# Fitting a nanobody to a positively charged helical surface

How does a protein grip a surface crowded with arginine and lysine? Acidic side chains can pair with those charges, but water competes for them. Tyrosine rings and the hydrocarbon stems of the basic residues also offer places to pack. That is the problem posed by this largely helical site on a bacteriophage HK97-gp10 putative tail component from Paenibacillus.

Target sequence: MPTLSFSVKGLDKALKSAKEIPQKLLKELDDETERAALRVVNDARTNAPVLDGFLRNSIKVSGKKKLQRVVSSDRPYARRQEYEHPTKRGFFRKAMYKERITFREAIEDVLKKVGD

Starting nanobody (VHH): QVQLVQSGGGLVQAGGSLRLSCAASVRSSIPPLMGWYRQAPGKQRELVADIDEDGDTEYADSGKGRFTISRDNAKNTVYLQMNRLKPEDTAVYYCHALVLGPKLREAWGQGTQVTVSS

Folding the sequences together gives this model.
Amino acid sequence: MPTLSFSVKGLDKALKSAKEIPQKLLKELDDETERAALRVVNDARTNAPVLDGFLRNSIKVSGKKKLQRVVSSDRPYARRQEYEHPTKRGFFRKAMYKERITFREAIEDVLKKVGD
Amino acid sequence: QVQLVQSGGGLVQAGGSLRLSCAASVRSSIPPLMGWYRQAPGKQRELVADIDEDGDTEYADSGKGRFTISRDNAKNTVYLQMNRLKPEDTAVYYCHALVLGPKLREAWGQGTQVTVSS
Repeated sequence: MPTLSFSVKGLDKALKSAKEIPQKLLKELDDETERAALRVVNDARTNAPVLDGFLRNSIKVSGKKKLQRVVSSDRPYARRQEYEHPTKRGFFRKAMYKERITFREAIEDVLKKVGD
Repeated sequence: QVQLVQSGGGLVQAGGSLRLSCAASVRSSIPPLMGWYRQAPGKQRELVADIDEDGDTEYADSGKGRFTISRDNAKNTVYLQMNRLKPEDTAVYYCHALVLGPKLREAWGQGTQVTVSS
């Protein structure tokens, strides 16, 4: 069980507005979910506290479900760094929040193909 | 500019309850990620709880099971209900917001003292 994790999500709301999605577009949505998760990993690694490098290197995509990815760290001190680090706290949640615009726009563009 | 206006706080006996409020003055197509941090004397400022635009919450271990964060998106207001307060919860509580525009912006409230007497 990871000590700090986040899910790349938001597709559930979009899918409720689209009743049938072609298989090709489902693959495209899944690919966009993967890309979003990887951008979060890169952003979080860039901003992670630089103690010994193990925290930065532990940040990865750790879970896959259809249209969902989990980004996590398994370092035991990851939660303390995220919650309490004097200057770098929130490095994970900031990466997730910044990605929301890019991901939302990408998903909306794909879903417009269904409604046309 | 993002402005955060806090209310609530004060002195309460152990076992008591308090509710903190924080309203954000912001215009954005994406509601802010909002939450609460606290800082006790001699300690680092630490996360207490936060809540995103979809209502998904995260709680630090210290208040888990006793504290509840909620939000009213129409008012851009976040609330922290603190039950079964302990002297260890004594701290200055800060509202916090992340706001996404052309760049990520971070804002802090003025802080409010919560003092829990035994």

Every structure here, and every gain, loss or tie, is a computed estimate rather than a measurement. Numbering runs sequentially along each chain, without an antibody scheme. Mutations are always in the binder, and each mutant is compared with the parent sequence, the best design so far.

## 1. Position 105

Problem: The binder's CDR3 residue Arg105 has no steady target contact. What does reversing its charge with p.Arg105Glu do?

Solution: Predicted binding is essentially unchanged, and the parent sequence stays. Glu105 also finds no partner. Elsewhere, the framework trades contacts with target Pro86 and Arg89 for hydrogen bonds to Tyr83 and Glu84.

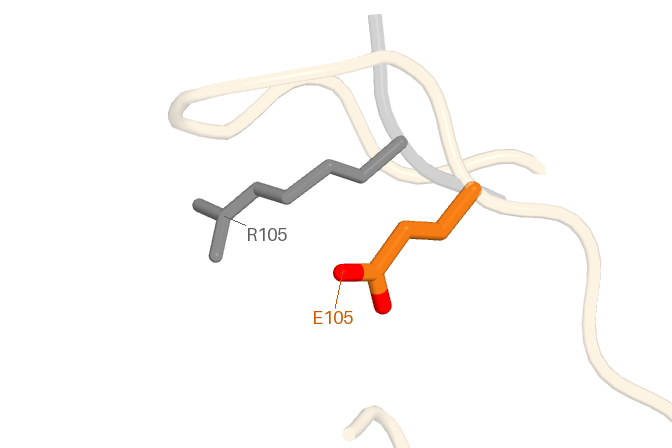
The p.Arg105Glu site has no target residue close enough to draw; close-ups show old side chains gray, new ones orange and target residues blue. Throughout, dashed lines are the polar contacts of just the one model drawn; only those that persist from model to model count as bonds in the text.

## 2. Positions 98 and 104

Problem: In CDR3, Leu98 and Leu104 pack against target Lys94 and Tyr97, with Leu104 also reaching Lys98. How do p.Leu98Glu and p.Leu104Lys fare?

Solution: The mutant is predicted to bind worse and has no reliable pose. Charged groups probably substitute poorly for hydrocarbon against this ring and these lysine stems.

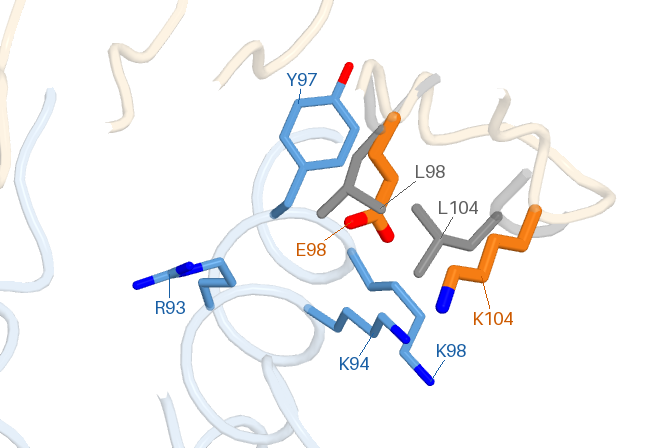
Mutations p.Leu98Glu and p.Leu104Lys, overlaid on the parent's pose near target Lys94, Tyr97 and Lys98.

## 3. Positions 30, 52 and 59

Problem: CDR1's Ile30 packs on target Tyr97 and Ile101. In CDR2, Asp52 pairs with target Arg100, and Tyr59 grazes Arg79 and Tyr83. What follows from p.Ile30Arg, p.Asp52Gly and p.Tyr59Phe?

Solution: Together they are predicted to impair binding. The pose is uncertain, but adding a positive charge and removing a negative one plausibly suits this basic surface poorly.

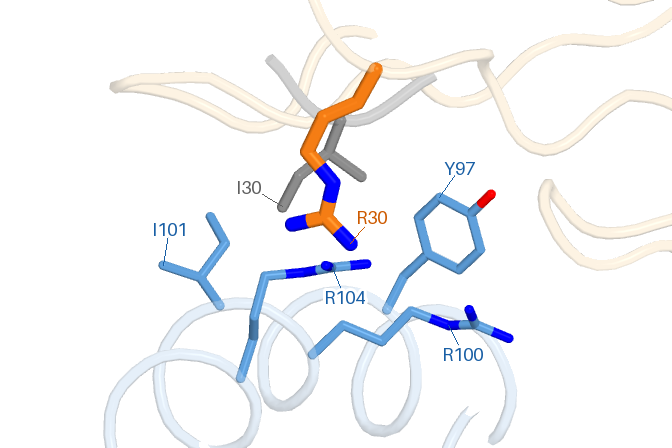
Mutation p.Ile30Arg near target Tyr97, Arg100 and Ile101.

## 4. Positions 98, 99 and 101

Problem: Binder Leu98 rests on target Lys94 and Tyr97, while Val99 and Gly101 only brush Tyr97 and Ile101, respectively. What happens with p.Leu98Val, p.Val99Glu and p.Gly101Val?

Solution: This mutant is expected to be a weaker binder, and its placement is unresolved. Valine may be too short at 98, or losing glycine may strain CDR3.

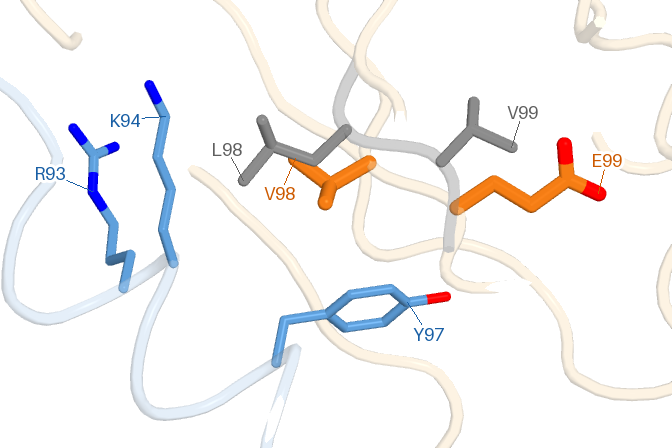
Mutations p.Leu98Val and p.Val99Glu near target Arg93, Lys94 and Tyr97.

## 5. Positions 31 and 53

Problem: The backbone of CDR1's Pro31 hydrogen-bonds to target Tyr97, and CDR2's Glu53 forms a salt bridge with target Arg100. What do p.Pro31Val and p.Glu53Asp bring?

Solution: The pair is inferior by the score, with no dependable pose. Aspartate keeps the charge but may lack the reach, though valine's share is unknown.

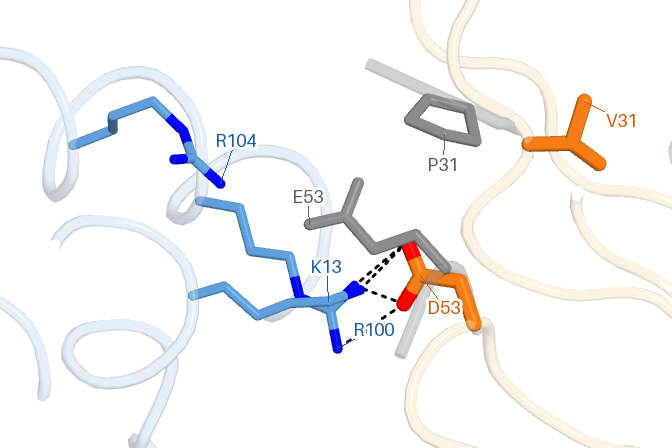
Mutations p.Glu53Asp and p.Pro31Val near target Lys13, Arg100 and Arg104.

## 6. Positions 58 and 98

Problem: CDR2's Glu58 packs and hydrogen-bonds with target Tyr83 and pairs with Arg93. Binder Leu98 lies against target Lys94 and Tyr97. How do p.Glu58Leu and p.Leu98Asp compare?

Solution: The mutant is predicted to bind worse and cannot be placed with confidence. It plausibly sacrifices polar bonds at 58 and nonpolar packing at 98.

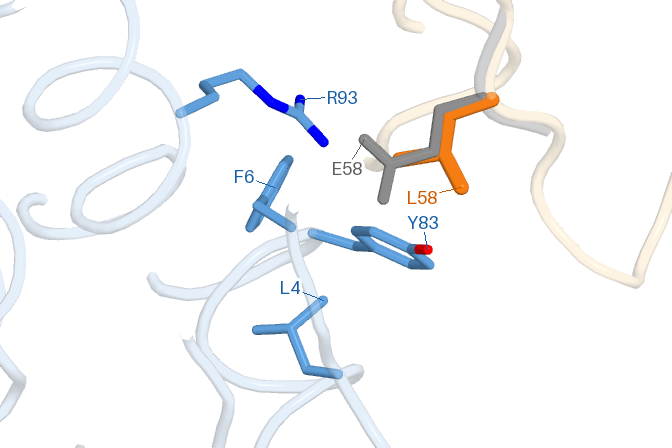
Mutation p.Glu58Leu, overlaid on the parent's pose near target Phe6, Tyr83 and Arg93.

## 7. Positions 98, 102 and 105

Problem: Binder Leu98 contacts target Lys94 and Tyr97, whereas Pro102 and Arg105 lack steady partners. What results from p.Leu98Met, p.Pro102Arg and p.Arg105Glu?

Solution: The trio is predicted to improve binding and becomes the parent sequence. Met98 packs on target Lys94, Arg102 and Glu105 stay unengaged, and the framework contacts shift as in mutant 1. Since p.Arg105Glu alone is neutral, the gain probably involves flexible, nonpolar Met98 or an indirect effect of Arg102. The contacts do not settle which.

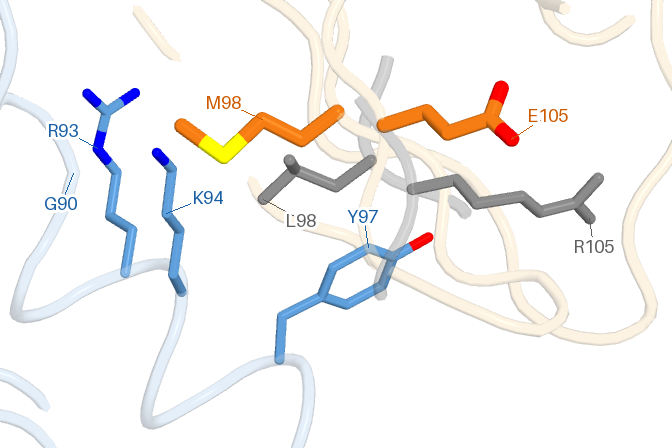
Mutations p.Leu98Met and p.Arg105Glu, with target Arg93, Lys94 and Tyr97.

## 8. Positions 56 and 58

Problem: In CDR2, Asp56 pairs with target Lys9, while Glu58 now pairs with Arg79 and packs on Tyr83. What is the effect of p.Asp56Ser and p.Glu58Tyr?

Solution: The mutant is expected to be a stronger binder, and both mutations carry forward. Ser56 has no steady partner, but Tyr58 packs on target Arg79, Tyr83 and Glu84 and hydrogen-bonds to Glu84. In the framework, Tyr37 engages target Arg89, and Asp61 pairs with target Arg80. A broad ring with a polar tip may repay the two lost salt bridges, although neither mutation is tested alone.

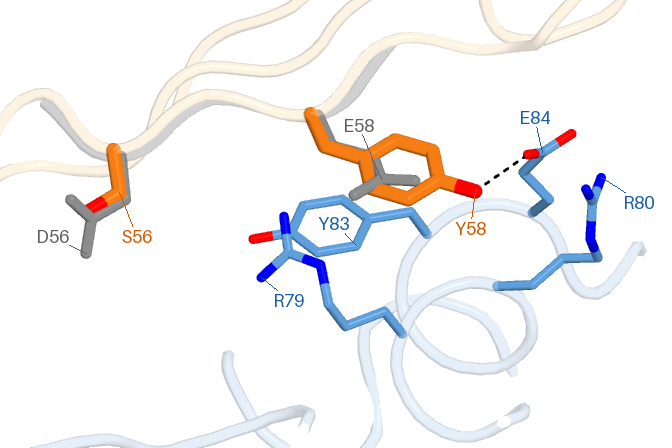
Mutations p.Glu58Tyr and p.Asp56Ser, with the parent overlaid on the new pose near target Arg79, Tyr83 and Glu84.

## 9. Positions 31 and 50

Problem: Binder Pro31 bonds through its backbone to target Tyr97. CDR2's Asp50 packs on target Tyr83 and pairs with Arg93. Where do p.Pro31Ala and p.Asp50Glu lead?

Solution: Predicted binding is much worse. Ala31 loses the hydrogen bond, and binder Pro32 replaces Ile30 against target Tyr97. Glu50 keeps the salt bridge but leaves target Tyr83, suggesting that the longer acid fits less neatly.

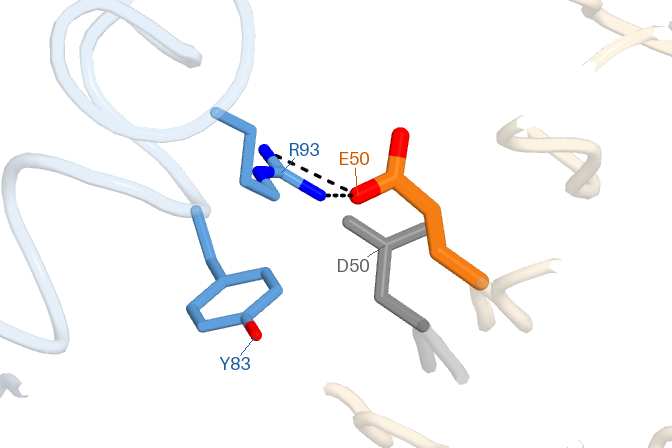
Mutation p.Asp50Glu beside target Tyr83 and Arg93.

## 10. Positions 53 and 100

Problem: Binder Glu53 pairs with target Arg100, and CDR3's Leu100 packs on target Tyr97, Arg100 and Ile101. What do p.Glu53Gln and p.Leu100Ser do?

Solution: They are predicted to impair binding. Gln53 packs and hydrogen-bonds with target Tyr97, the only residue Ser100 still touches. These contacts apparently cannot replace a salt bridge and leucine's wider coverage.

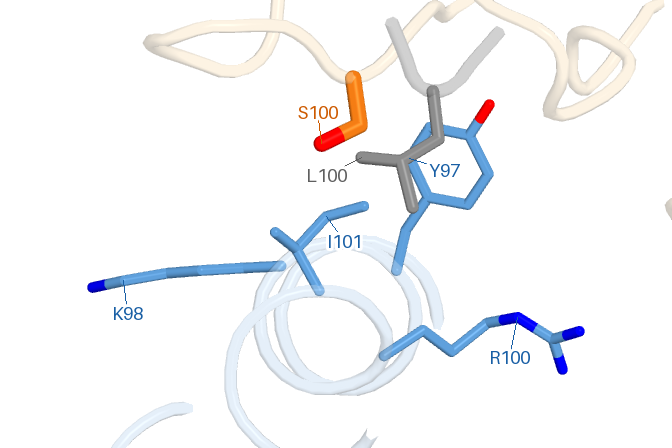
Mutation p.Leu100Ser near target Tyr97, Arg100 and Ile101.

## 11. Positions 52, 58 and 100

Problem: Binder Asp52 now hydrogen-bonds to target Tyr83. Binder Tyr58 covers target Arg79, Tyr83 and Glu84, and Leu100 covers target Tyr97, Arg100 and Ile101. How do p.Asp52Asn, p.Tyr58Arg and p.Leu100Val fare?

Solution: The mutant is far inferior by the score, without a trustworthy pose. Arg58 could repel target Arg79, while the other mutations remove an acid and shorten a packing residue.

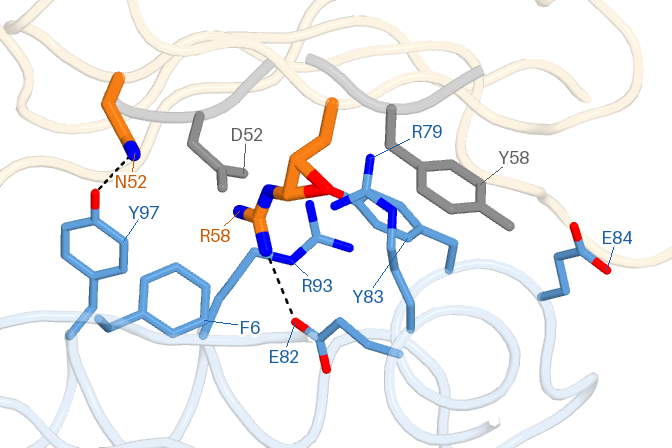
Mutations p.Tyr58Arg and p.Asp52Asn near target Arg79, Tyr83, Glu84 and Arg93.

## 12. Positions 30, 52 and 58

Problem: Binder Ile30 packs on target Tyr97 and Arg100, Asp52 bonds to target Tyr83, and Tyr58 spans target Arg79, Tyr83 and Glu84. What comes of p.Ile30Thr, p.Asp52Glu and p.Tyr58Glu?

Solution: A much weaker binder is expected. Thr30 keeps only target Tyr97, and Glu52 packs on target Phe6. Glu58 pairs with target Arg79 and still touches Tyr83 but loses Glu84, while binder Tyr37 releases target Arg89. The restored salt bridge seems a poor exchange for the ring.

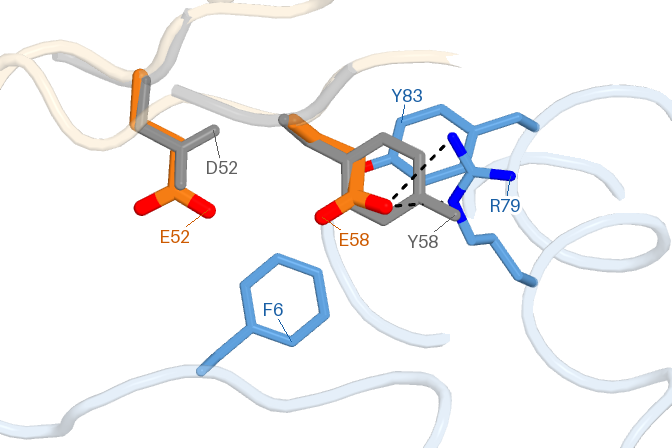
Mutations p.Tyr58Glu and p.Asp52Glu, with the parent overlaid on the new pose near target Phe6, Arg79 and Tyr83.

## 13. Positions 53 and 58

Problem: Binder Glu53 pairs with target Arg100, and Tyr58 sits against target Arg79, Tyr83 and Glu84. What about p.Glu53Gln with p.Tyr58Asp?

Solution: This pair is predicted to bind far worse, and no convincing pose emerges. Glutamine cannot form the salt bridge, and aspartate probably covers too little of the tyrosine's site.

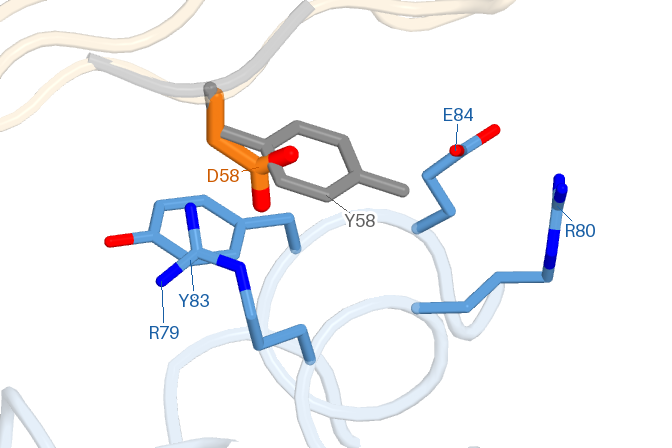
Mutation p.Tyr58Asp, overlaid on the parent's pose near target Arg79, Tyr83 and Glu84.

## 14. Positions 31, 50 and 52

Problem: Binder Pro31 bonds to target Tyr97, Asp50 and Asp52 both contact target Tyr83, and Asp50 pairs with target Arg93. What follows from p.Pro31Arg, p.Asp50Glu and p.Asp52Phe?

Solution: They are predicted to impair binding greatly. The pose shifts, though Arg31 keeps the backbone bond and Glu50 the salt bridge. Phe52 packs on target Phe6 and Arg93. Both CDR2 positions lose target Tyr83, perhaps because the bulkier side chains displace the binder.

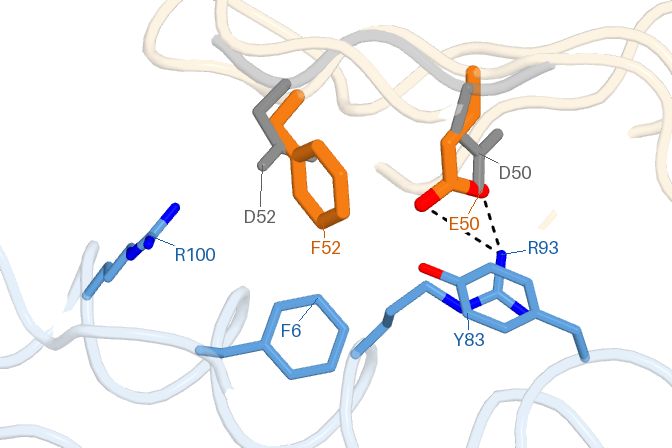
Mutations p.Asp52Phe and p.Asp50Glu, with the parent overlaid on the new pose near target Phe6, Tyr83 and Arg93.

## 15. Position 31

Problem: Binder Pro31 offers a backbone hydrogen bond to target Tyr97. What does p.Pro31Ile do alone?

Solution: It is far superior by the score and enters the parent sequence. Ile31 has no steady target contact. Binder Pro32 replaces Ile30 on target Tyr97, and Leu104 gains packing on target Lys98. CDR1 may settle differently, but mutant 9 shows the same Pro32 exchange, so the contacts do not fully explain the gain. The earlier losses at 31 all involve additional mutations.

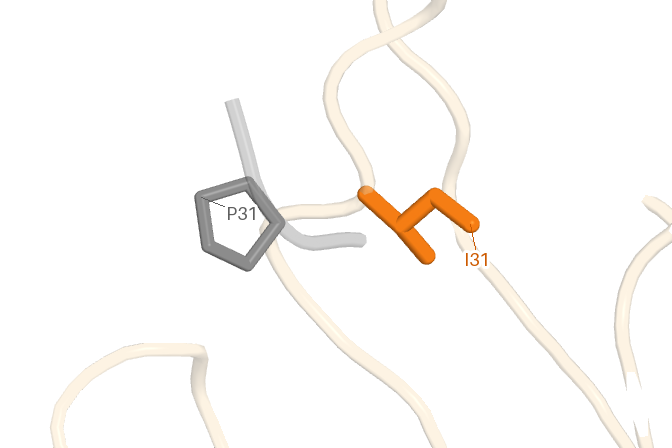
Mutation p.Pro31Ile, with the parent overlaid on the new pose and no target residue close enough to draw.

## 16. Position 52

Problem: Binder Asp52 now only skims target Tyr97. What does lengthening it with p.Asp52Glu change?

Solution: The predicted effect is neutral, so aspartate stays. Glu52 pairs with target Arg93 and hydrogen-bonds to Tyr97, but binder Asp50 stops packing on target Tyr83. Gains and losses may cancel.

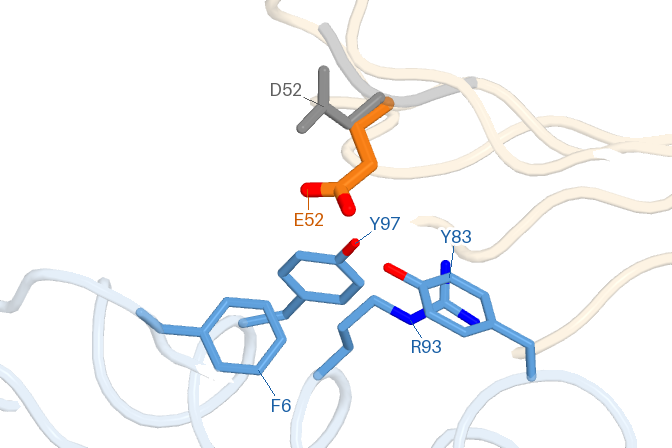
Mutation p.Asp52Glu near target Tyr83, Arg93 and Tyr97.

## 17. Positions 100, 103 and 104

Problem: In CDR3, Leu100 packs on target Arg100 and Ile101, Lys103 grazes Ile101, and Leu104 lies against Lys94, Tyr97 and Lys98. How do p.Leu100Arg, p.Lys103Val and p.Leu104Tyr perform?

Solution: The mutant is expected to be a far weaker binder, with an unreliable pose. The new arginine may repel the basic helix, and tyrosine may crowd the leucine's site.

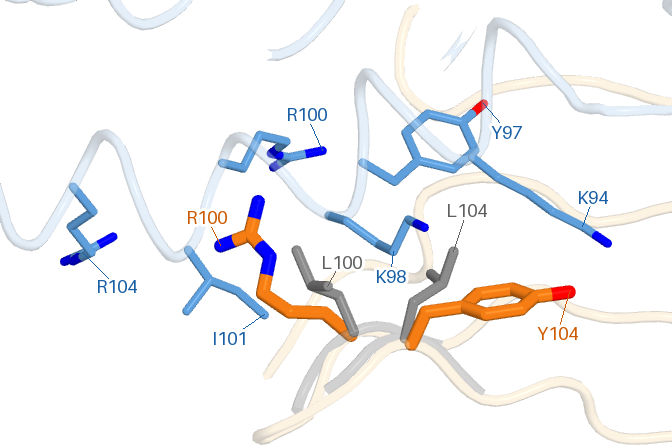
Mutations p.Leu104Tyr and p.Leu100Arg, overlaid on the parent's pose near target Lys94, Tyr97, Lys98 and Arg100.

## 18. Positions 30 and 52

Problem: Binder Ile30 and Asp52 make only glancing contact with target Arg100 and Tyr97, respectively. What do p.Ile30Thr and p.Asp52Glu do together?

Solution: The mutant is about level by the score and is not kept. Thr30 has no steady partner, and Glu52 again pairs with target Arg93 as binder Asp50 leaves target Tyr83. This points to p.Tyr58Glu as the main liability in mutant 12, although the parent sequences differ at 31.

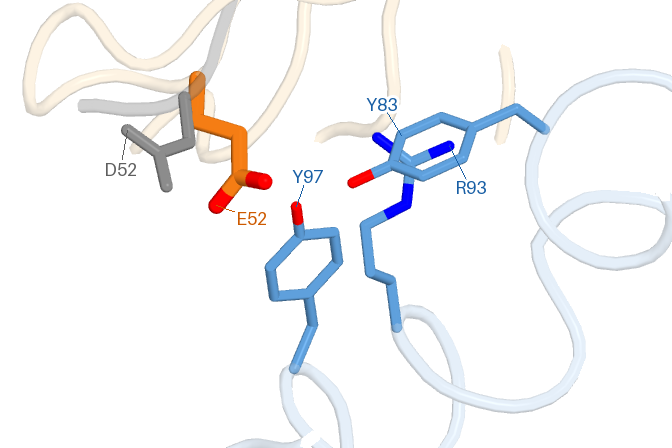
Mutation p.Asp52Glu beside target Tyr83, Arg93 and Tyr97.

## What this target wants

Mutant 15 is the best design overall, carrying p.Pro31Ile, p.Asp56Ser, p.Glu58Tyr, p.Leu98Met, p.Pro102Arg and p.Arg105Glu. It is predicted to bind far better than the start, with a confidently modelled interface.

Final sequence: QVQLVQSGGGLVQAGGSLRLSCAASVRSSIIPLMGWYRQAPGKQRELVADIDEDGSTYYADSGKGRFTISRDNAKNTVYLQMNRLKPEDTAVYYCHAMVLGRKLEEAWGQGTQVTVSS

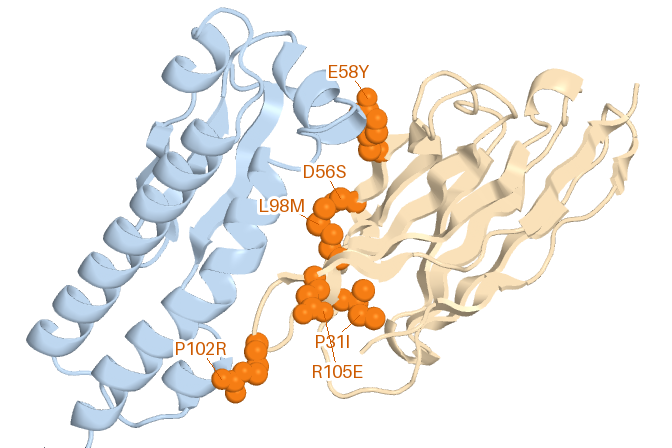
The final complex, with the target pale blue, the binder pale orange and side chains that differ from the start as orange spheres.

The predictions favor packing around the target's two tyrosines. Binder Pro32, Leu33, Met98 and Leu104 surround target Tyr97, and Leu100 extends this nonpolar patch to target Arg100 and Ile101. Binder Leu47 and Tyr58 meet target Tyr83, with Tyr58 also bonding to Glu84, while binder Tyr37 holds target Arg89. Isoleucine is favored at binder position 31, apparently indirectly.

Well-placed acids complete the modelled interface: binder Asp50 pairs with target Arg93, Glu53 with Arg100, Asp61 with Arg80, and Glu106 with Lys94. An extra salt bridge from binder position 52 brings no predicted gain.

The predictions disfavor charged or shortened side chains in CDR3's nonpolar patch, replacing binder Tyr58 with a charged residue, lengthening Asp50, and shortening or neutralizing Glu53. These cautions come from combined mutations, so each individual cost remains an inference.